# Fitting a helical minibinder to a DUF4430 domain

This site mixes oily side chains with polar groups and exposed backbone, spread over strands, loops and helices. A binder must cover the oily parts without crowding them or leaving buried polar atoms unpaired. The target is a DUF4430 domain-containing protein from Methanothrix, possibly just one domain of it.

Target sequence: MIFNRKSKDGRVKAEVYINYGDENESVNGQKRIKKAEVLINPGMSVLEILKMVSNIEYTPDESATGHMGSMITAIDGFKNDLTHFWLYYLREEDDGGWRLPMETPDSVLIKKNIMIAWRYHDLQEKGPGAAGNQVFGPFYSKECIARVKRCNRQF

Starting minibinder, 83 residues: SEEAALQRKILKQMAPAIVFAFMKRNEEEQEEIIKQLKKLIKKFEKRVREAEEEGADEEEIEFRESKLDMLIDAYEIVKAMQQ

Backbone model:
Amino acid sequence: MIFNRKSKDGRVKAEVYINYGDENESVNGQKRIKKAEVLINPGMSVLEILKMVSNIEYTPDESATGHMGSMITAIDGFKNDLTHFWLYYLREEDDGGWRLPMETPDSVLIKKNIMIAWRYHDLQEKGPGAAGNQVFGPFYSKECIARVKRCNRQF
Amino acid sequence: SEEAALQRKILKQMAPAIVFAFMKRNEEEQEEIIKQLKKLIKKFEKRVREAEEEGADEEEIEFRESKLDMLIDAYEIVKAMQQ
């Protein structure tokens, strides 16, 4: 008699990456990218998933301002300011690359296995040139940029 | 270029983050944010001008202009909110 534990059969895996930017936190070899995996029931939001794996600050859903949604203002003590801000990216297993959603993280519900990457962007980041080392994506590589471009064009 | 278009899409999310930060501050802090935005705008205007004077390629100029445009957009929105 097999039974009512089938919620585990319906669970999905979320792989979460948190890229804190350049070498900011530790001088002793601490990774600037945190990775975590969680099993969740379908319908959990990107915000809720981040909350499971990190210490966050975010704007509350405010009835007075209407439907602005929740925005991340800090992850693990790294706070937004005028030149630093958190963005998130999604990649499903059958995707060719990372996608940059336009929705707030509280409004995006996860229904399939997914990879989620958060990046602490620095507006003043200095690179050698246009073809060089400025990478707009969850990770610092031209491969990540190319994958984001392909995914966006298909979707 | 495709890189410039992607950068612009990414930067479009940054202006709302600045506006949210502004809305959550008291009047004195809001004035400080505006002051800092003005300084950043001047800094990035200089970076665009330097790229033009150095004969940088169109992609590099567009890259710097996209950051400047985002800062100007955020500044104009928060200035309007002070009324």

Every structure and binding effect described here is computed, and none is measured. Each trial makes its swaps in the binder and is compared with the current lead, the best design so far.

## Trial 1

Does swapping glutamate 3 to alanine help or harm binding?

Prediction: It helps. The starting design has no reliable placement on the target, whereas the variant docks with Ala3, in helix 1, against target Val135. A methyl group probably suits that oily neighbor better than a carboxylate does. This becomes the current lead.

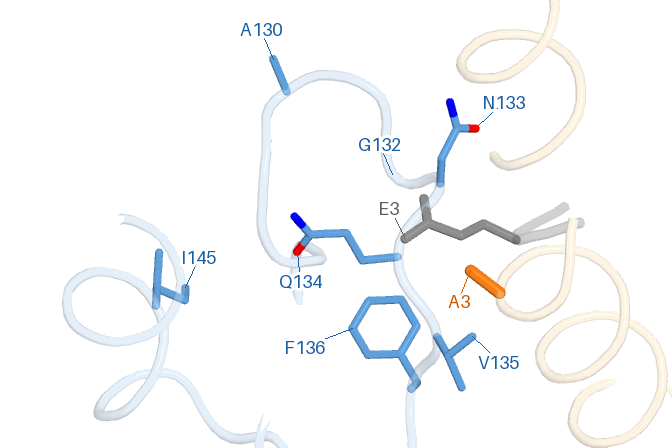
Glutamate 3 to alanine near target Val135 and Phe136, with the old side chain gray, the new one orange and target residues blue. These views use one predicted model apiece and draw its polar contacts as dashes; the text goes by what most predictions agree on, which may be fewer bonds.

## Trial 2

Would leucine 6 to glutamine, with phenylalanine 44 to leucine, help or hurt the interaction?

Prediction: They hurt badly, and the model no longer places the binder confidently. In the current lead, Leu6 rests on target Leu100 and Phe136, and Phe44, in helix 2, on target Leu123 and Gln124. Either added polarity or the lost ring could be responsible.

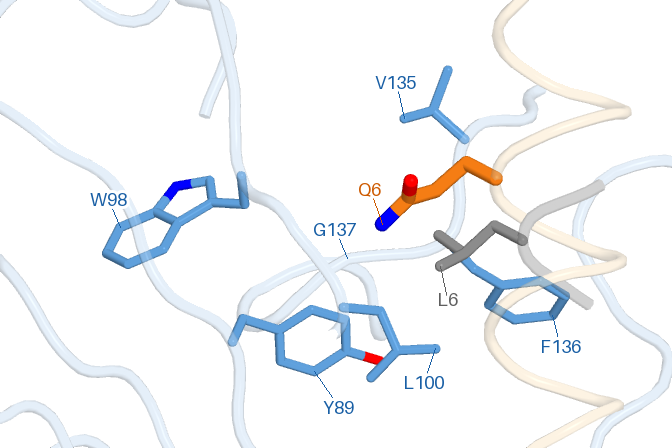
Leucine 6 to glutamine near target Leu100 and Phe136.

## Trial 3

Do glutamine 13 to leucine and glutamate 59 to leucine improve recognition of the target?

Prediction: Yes, and both carry forward. Gln13 touches target Leu87 and hydrogen-bonds to the backbone of target Pro101. Leu13 gives up that bond to nestle among target Leu87, Leu100 and Met102, while binder Ile10 leaves target Leu100. In helix 3, Glu59 only grazes target Ala131, and Leu59 has no lasting contact. Oily packing at 13 is the likelier benefit, though it is not tested alone.

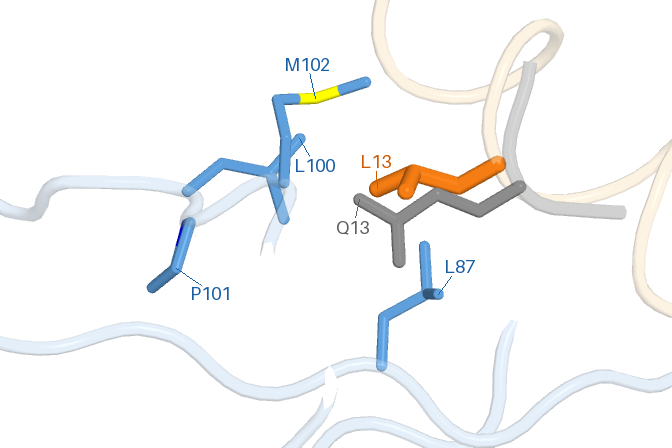
Glutamine 13 to leucine among target Leu87, Leu100 and Met102.

## Trial 4

Do phenylalanine 63 to valine and methionine 70 to lysine help or harm binding?

Prediction: They harm it severely, leaving no dependable pose. In the current lead, Phe63 lies on target Ala131 and Met70 on target Leu123. A charge beside leucine may be costly, but the two swaps cannot be separated here.

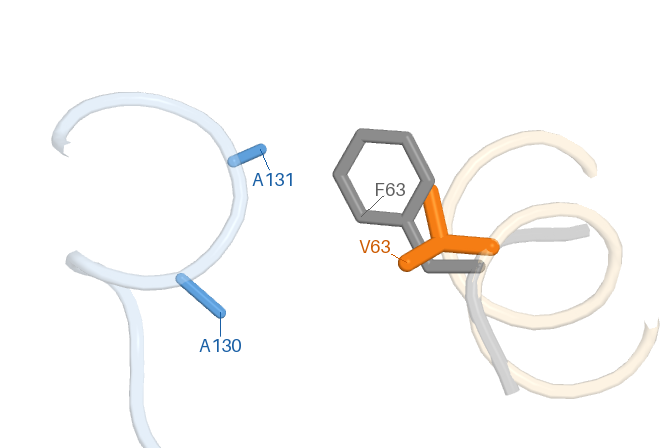
Phenylalanine 63 to valine, overlaid on the earlier pose, near target Ala130 and Ala131.

## Trial 5

Would glutamine 7 to tyrosine help or hurt the interaction?

Prediction: It hurts badly. Gln7 has no persistent partner, while Tyr7 reaches target Val135 and Phe136, and binder Ile10 regains target Leu100. However, binder Phe20 loses target Met68, and binder Arg47 loses its hydrogen bond to the backbone of target Gln124. The new packing may pull the binder out of register.

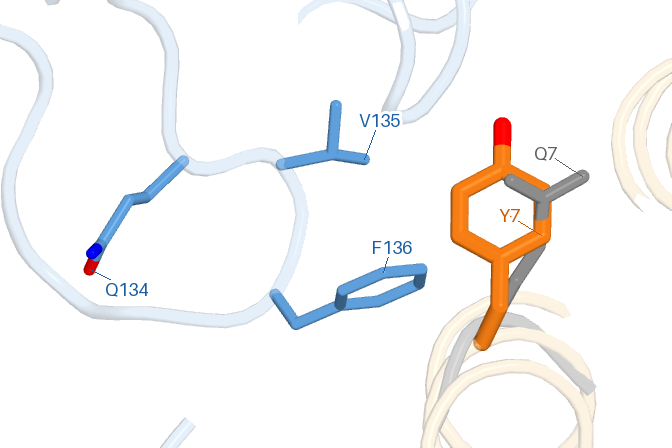
Glutamine 7 to tyrosine beside target Val135 and Phe136.

## Trial 6

Does methionine 14 to alanine improve recognition?

Prediction: Yes, greatly, and this becomes the current lead. Met14 touches target Phe85 and His121; Ala14 keeps only Phe85. Binder Ile10 gains that ring as Ala17 and Ile18 leave it, and binder Lys9 stops packing against target Leu100. The lost contacts do not explain the gain, but a small side chain may let helix 1 sit more comfortably.

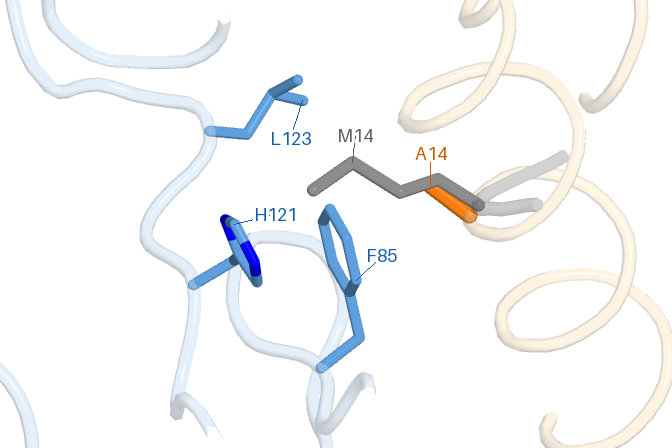
Methionine 14 to alanine near target Phe85 and His121.

## Trial 7

Do alanine 21 to isoleucine and arginine 47 to glutamate help or harm binding?

Prediction: Neither, really, so the current lead stays. Ile21 reaches target Asn80 and Asp81, where Ala21 has no steady partner. Glu47 abandons arginine's backbone hydrogen bond to target Gln124 and its packing there and on target Lys126, but also ends the like-charge pairing with that lysine. Gains and losses may cancel.

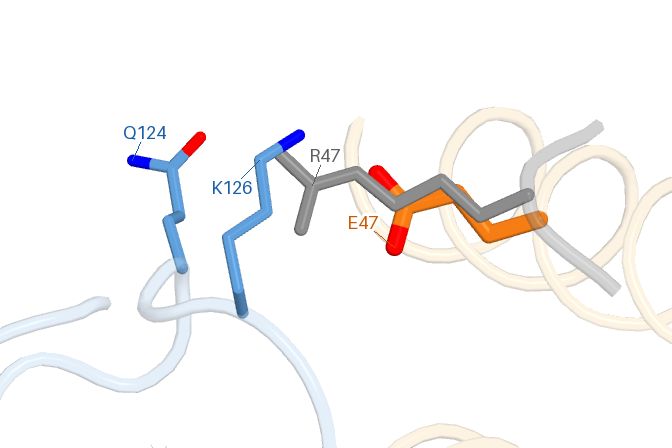
Arginine 47 to glutamate near target Gln124 and Lys126.

## Trial 8

Would leucine 6 to methionine, with glutamine 7 to tyrosine, help or hurt the interaction?

Prediction: They hurt badly. Met6 keeps leucine's contact with target Leu100 but trades target Gln134 for Phe136. Position 7 moves from target Ala131 to Phe136 as well, and binder Arg47 again loses its backbone bond. The echo of trial 5 points toward tyrosine.

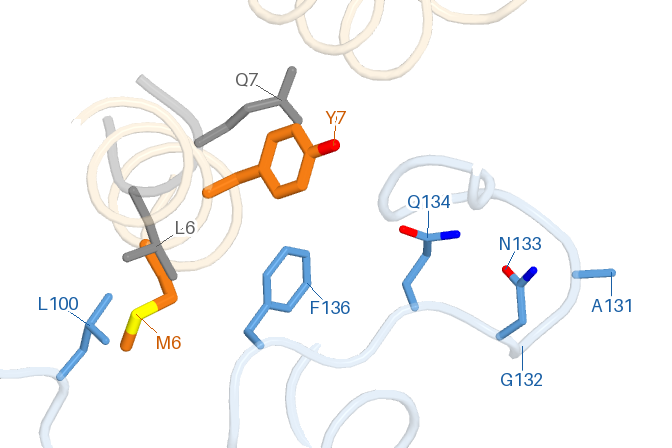
Leucine 6 to methionine and glutamine 7 to tyrosine near target Leu100, Ala131 and Phe136.

## Trial 9

Do glutamine 7 to tyrosine and leucine 59 to glutamate improve recognition?

Prediction: No, it worsens sharply. Position 7 exchanges target Ala131 for Val135, and the Arg47 bond breaks once more. Neither residue at 59 holds a target contact, so tyrosine is again the likely cause.

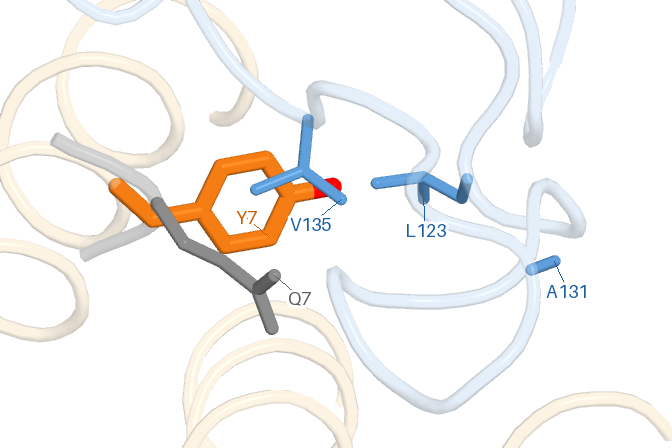
Glutamine 7 to tyrosine near target Ala131 and Val135.

## Trial 10

Do leucine 11 to lysine and leucine 40 to isoleucine help or harm binding?

Prediction: They harm it severely, and the docking becomes uncertain. In the current lead, Leu11 brushes target Leu123, and Leu40 sits on target Leu82 and Thr83. Lysine may bury a charge, or isoleucine's branching may fit helix 2 poorly.

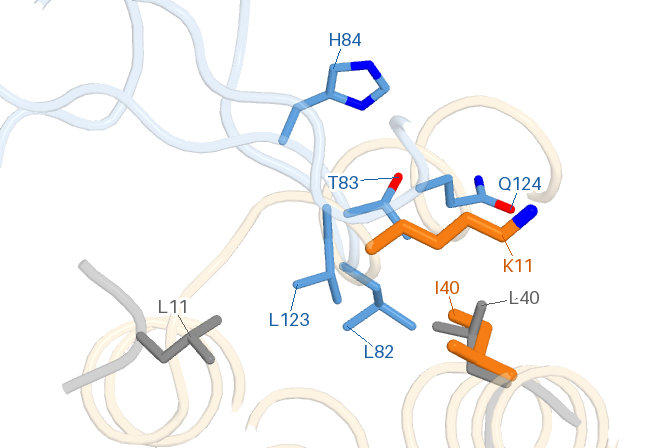
Leucine 11 to lysine and leucine 40 to isoleucine, overlaid on the earlier pose, near target Leu82, Thr83 and Leu123.

## Trial 11

Would glutamine 7 to isoleucine, with glutamate 60 to aspartate, help or hurt the interaction?

Prediction: They hurt badly. Position 7 moves from target Ala131 to Val135, and position 60 skims target Ala131 instead of Gly127. Binder Lys9 and Ile10 take over target Leu100 from Leu6, and Ile10 loses target His121. Like tyrosine, isoleucine may draw helix 1 out of place, though aspartate could contribute.

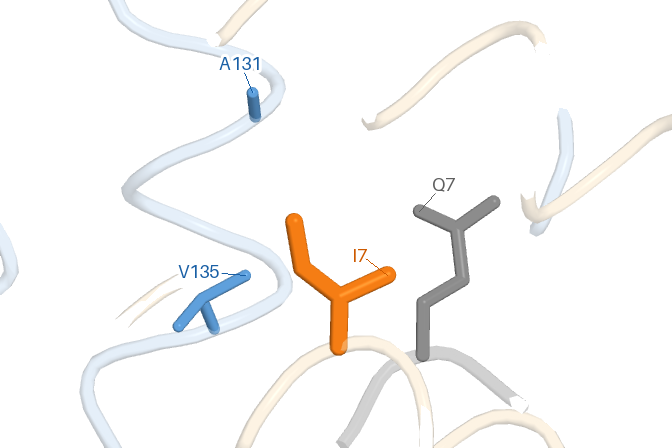
Glutamine 7 to isoleucine near target Ala131 and Val135.

## Trial 12

Do proline 16 to arginine and leucine 59 to glutamate improve recognition?

Prediction: Yes, and both enter the current lead. Pro16 hardly reaches target Met71, whereas Arg16 lies against it and hydrogen-bonds to the backbone of target Met102. Binder Phe20 leaves target Thr59 and, with binder Met23, gains target Met68; binder Leu6 gains target Val135. Position 59 still has no partner, so arginine probably matters more, and removing proline may also steady helix 1.

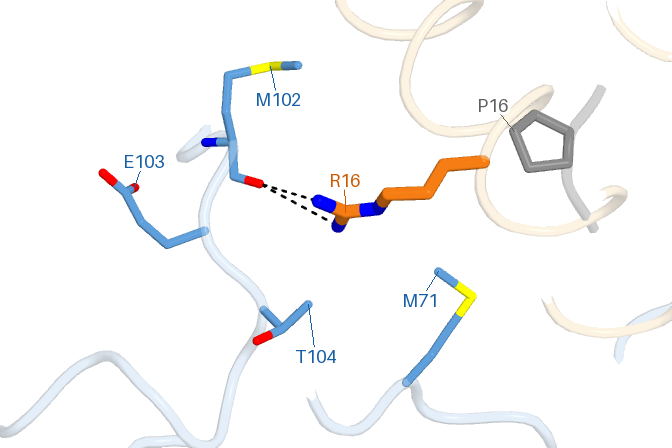
Proline 16 to arginine near target Met71 and Met102.

## Trial 13

Does phenylalanine 44 to methionine help or harm binding?

Prediction: It harms binding. Phe44 covers target Leu123 and Gln124, but Met44 only brushes Leu123, and binder Leu6 loses target Val135. A broad, rigid ring apparently fills this spot better than a flexible chain.

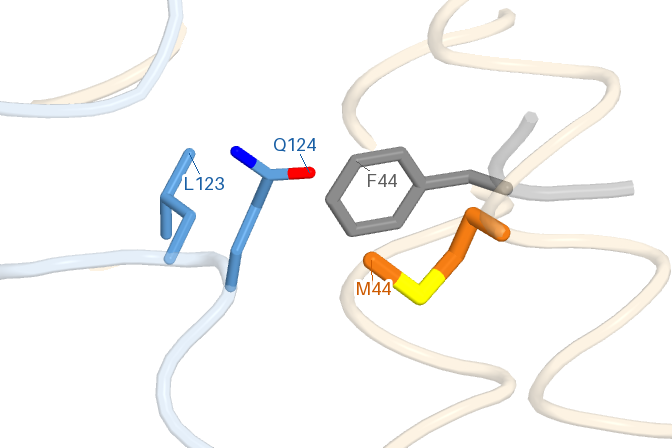
Phenylalanine 44 to methionine beside target Leu123 and Gln124.

## Trial 14

Would leucine 37 to tyrosine help or hurt the interaction?

Prediction: It hurts badly. Both side chains touch target Leu82, but with tyrosine, binder Ile18 loses that residue and binder Leu6 loses target Val135. New contacts with target Thr59 and Gly127 do not compensate. The larger ring may crowd this part of helix 2.

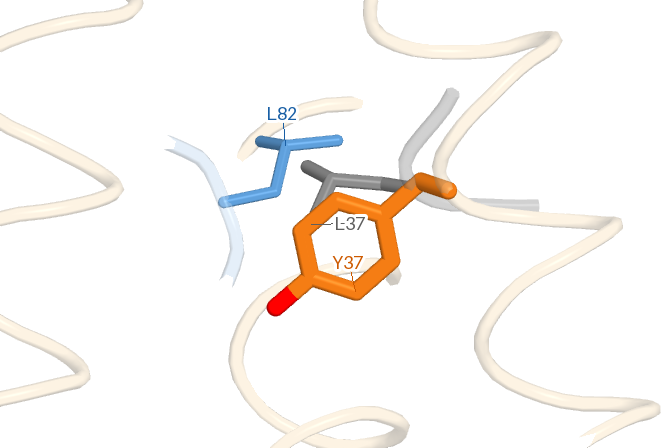
Leucine 37 to tyrosine against target Leu82.

## Trial 15

Do phenylalanine 20 to glutamine and methionine 23 to histidine improve recognition?

Prediction: No, it is essentially unaffected, and the current lead stays. Gln20 keeps target Met71 and trades target Met68 for Thr59. His23 loses methionine's contacts with target Thr65 and Met68, and binder Lys9 loses its backbone bond to target Leu100. This end of helix 1 seems tolerant of polar residues.

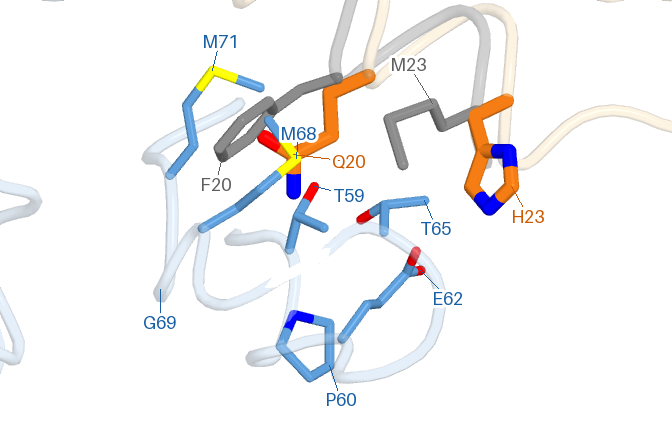
Phenylalanine 20 to glutamine and methionine 23 to histidine near target Thr59, Thr65, Met68 and Met71.

## Trial 16

Does phenylalanine 63 to asparagine help or harm binding?

Prediction: Neither, really, and the swap is not kept. Phe63 rests on target Ala131 and Gln134, while Asn63 has no lasting partner. The pose shifts, shedding contacts with target Met102, Leu123 and Val135; why this costs so little is unclear. The ring looks dispensable, which casts more suspicion on Lys70 in trial 4.

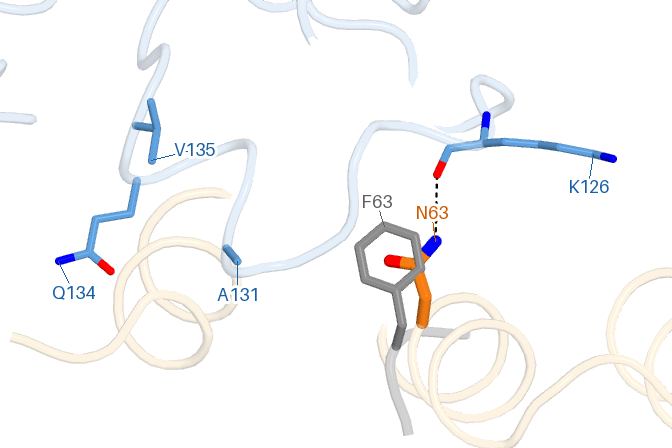
Phenylalanine 63 to asparagine near target Ala131 and Gln134.

## Trial 17

Would isoleucine 18 to valine help or hurt the interaction?

Prediction: Neither, really, so the current lead stands. Both residues touch target Leu82, and the extra carbon seems to add little.

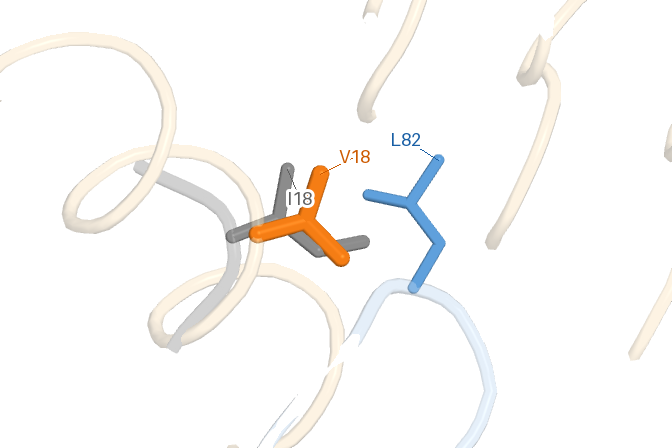
Isoleucine 18 to valine beside target Leu82.

## What this target wants

The best design comes from trial 12. It differs from the start at Ala3, Leu13, Ala14 and Arg16, and has a confidently modelled interface and far better predicted binding.

Final sequence: SEAAALQRKILKLAARAIVFAFMKRNEEEQEEIIKQLKKLIKKFEKRVREAEEEGADEEEIEFRESKLDMLIDAYEIVKAMQQ

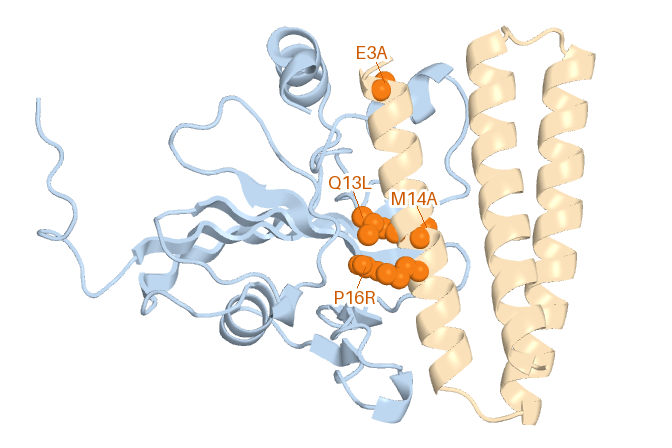
The final complex, with the target pale blue, the binder pale orange and the side chains that differ from the start as orange spheres.

The predictions favor an oily face on helix 1. Binder Leu6, Ile10 and Leu13 cover the region of target Leu87, Leu100 and Met102, with a small alanine at 14 against target Phe85 and alanine rather than glutamate at 3. Long, positive side chains reach target backbone: Lys9 to Leu100, Arg16 to Met102, Arg47 to Gln124, and Lys67 to Leu123 and Glu125.

On helix 2, they favor leucines at 37 and 40 against target Leu82, and an aromatic ring at 44 against target Leu123, which Met70 and Leu71 of helix 3 also cover. Support for Leu6, Leu13, Arg16, Leu40 and Met70 comes from paired swaps and is less certain. Binder positions 18, 20, 23 and 63 tolerate the changes tried.

The predictions argue against replacing Gln7 with a large hydrophobic residue, putting a long side chain at 14 or tyrosine at 37, removing the ring at 44, and probably placing lysine at 11 or 70. They reward fit more than added contact.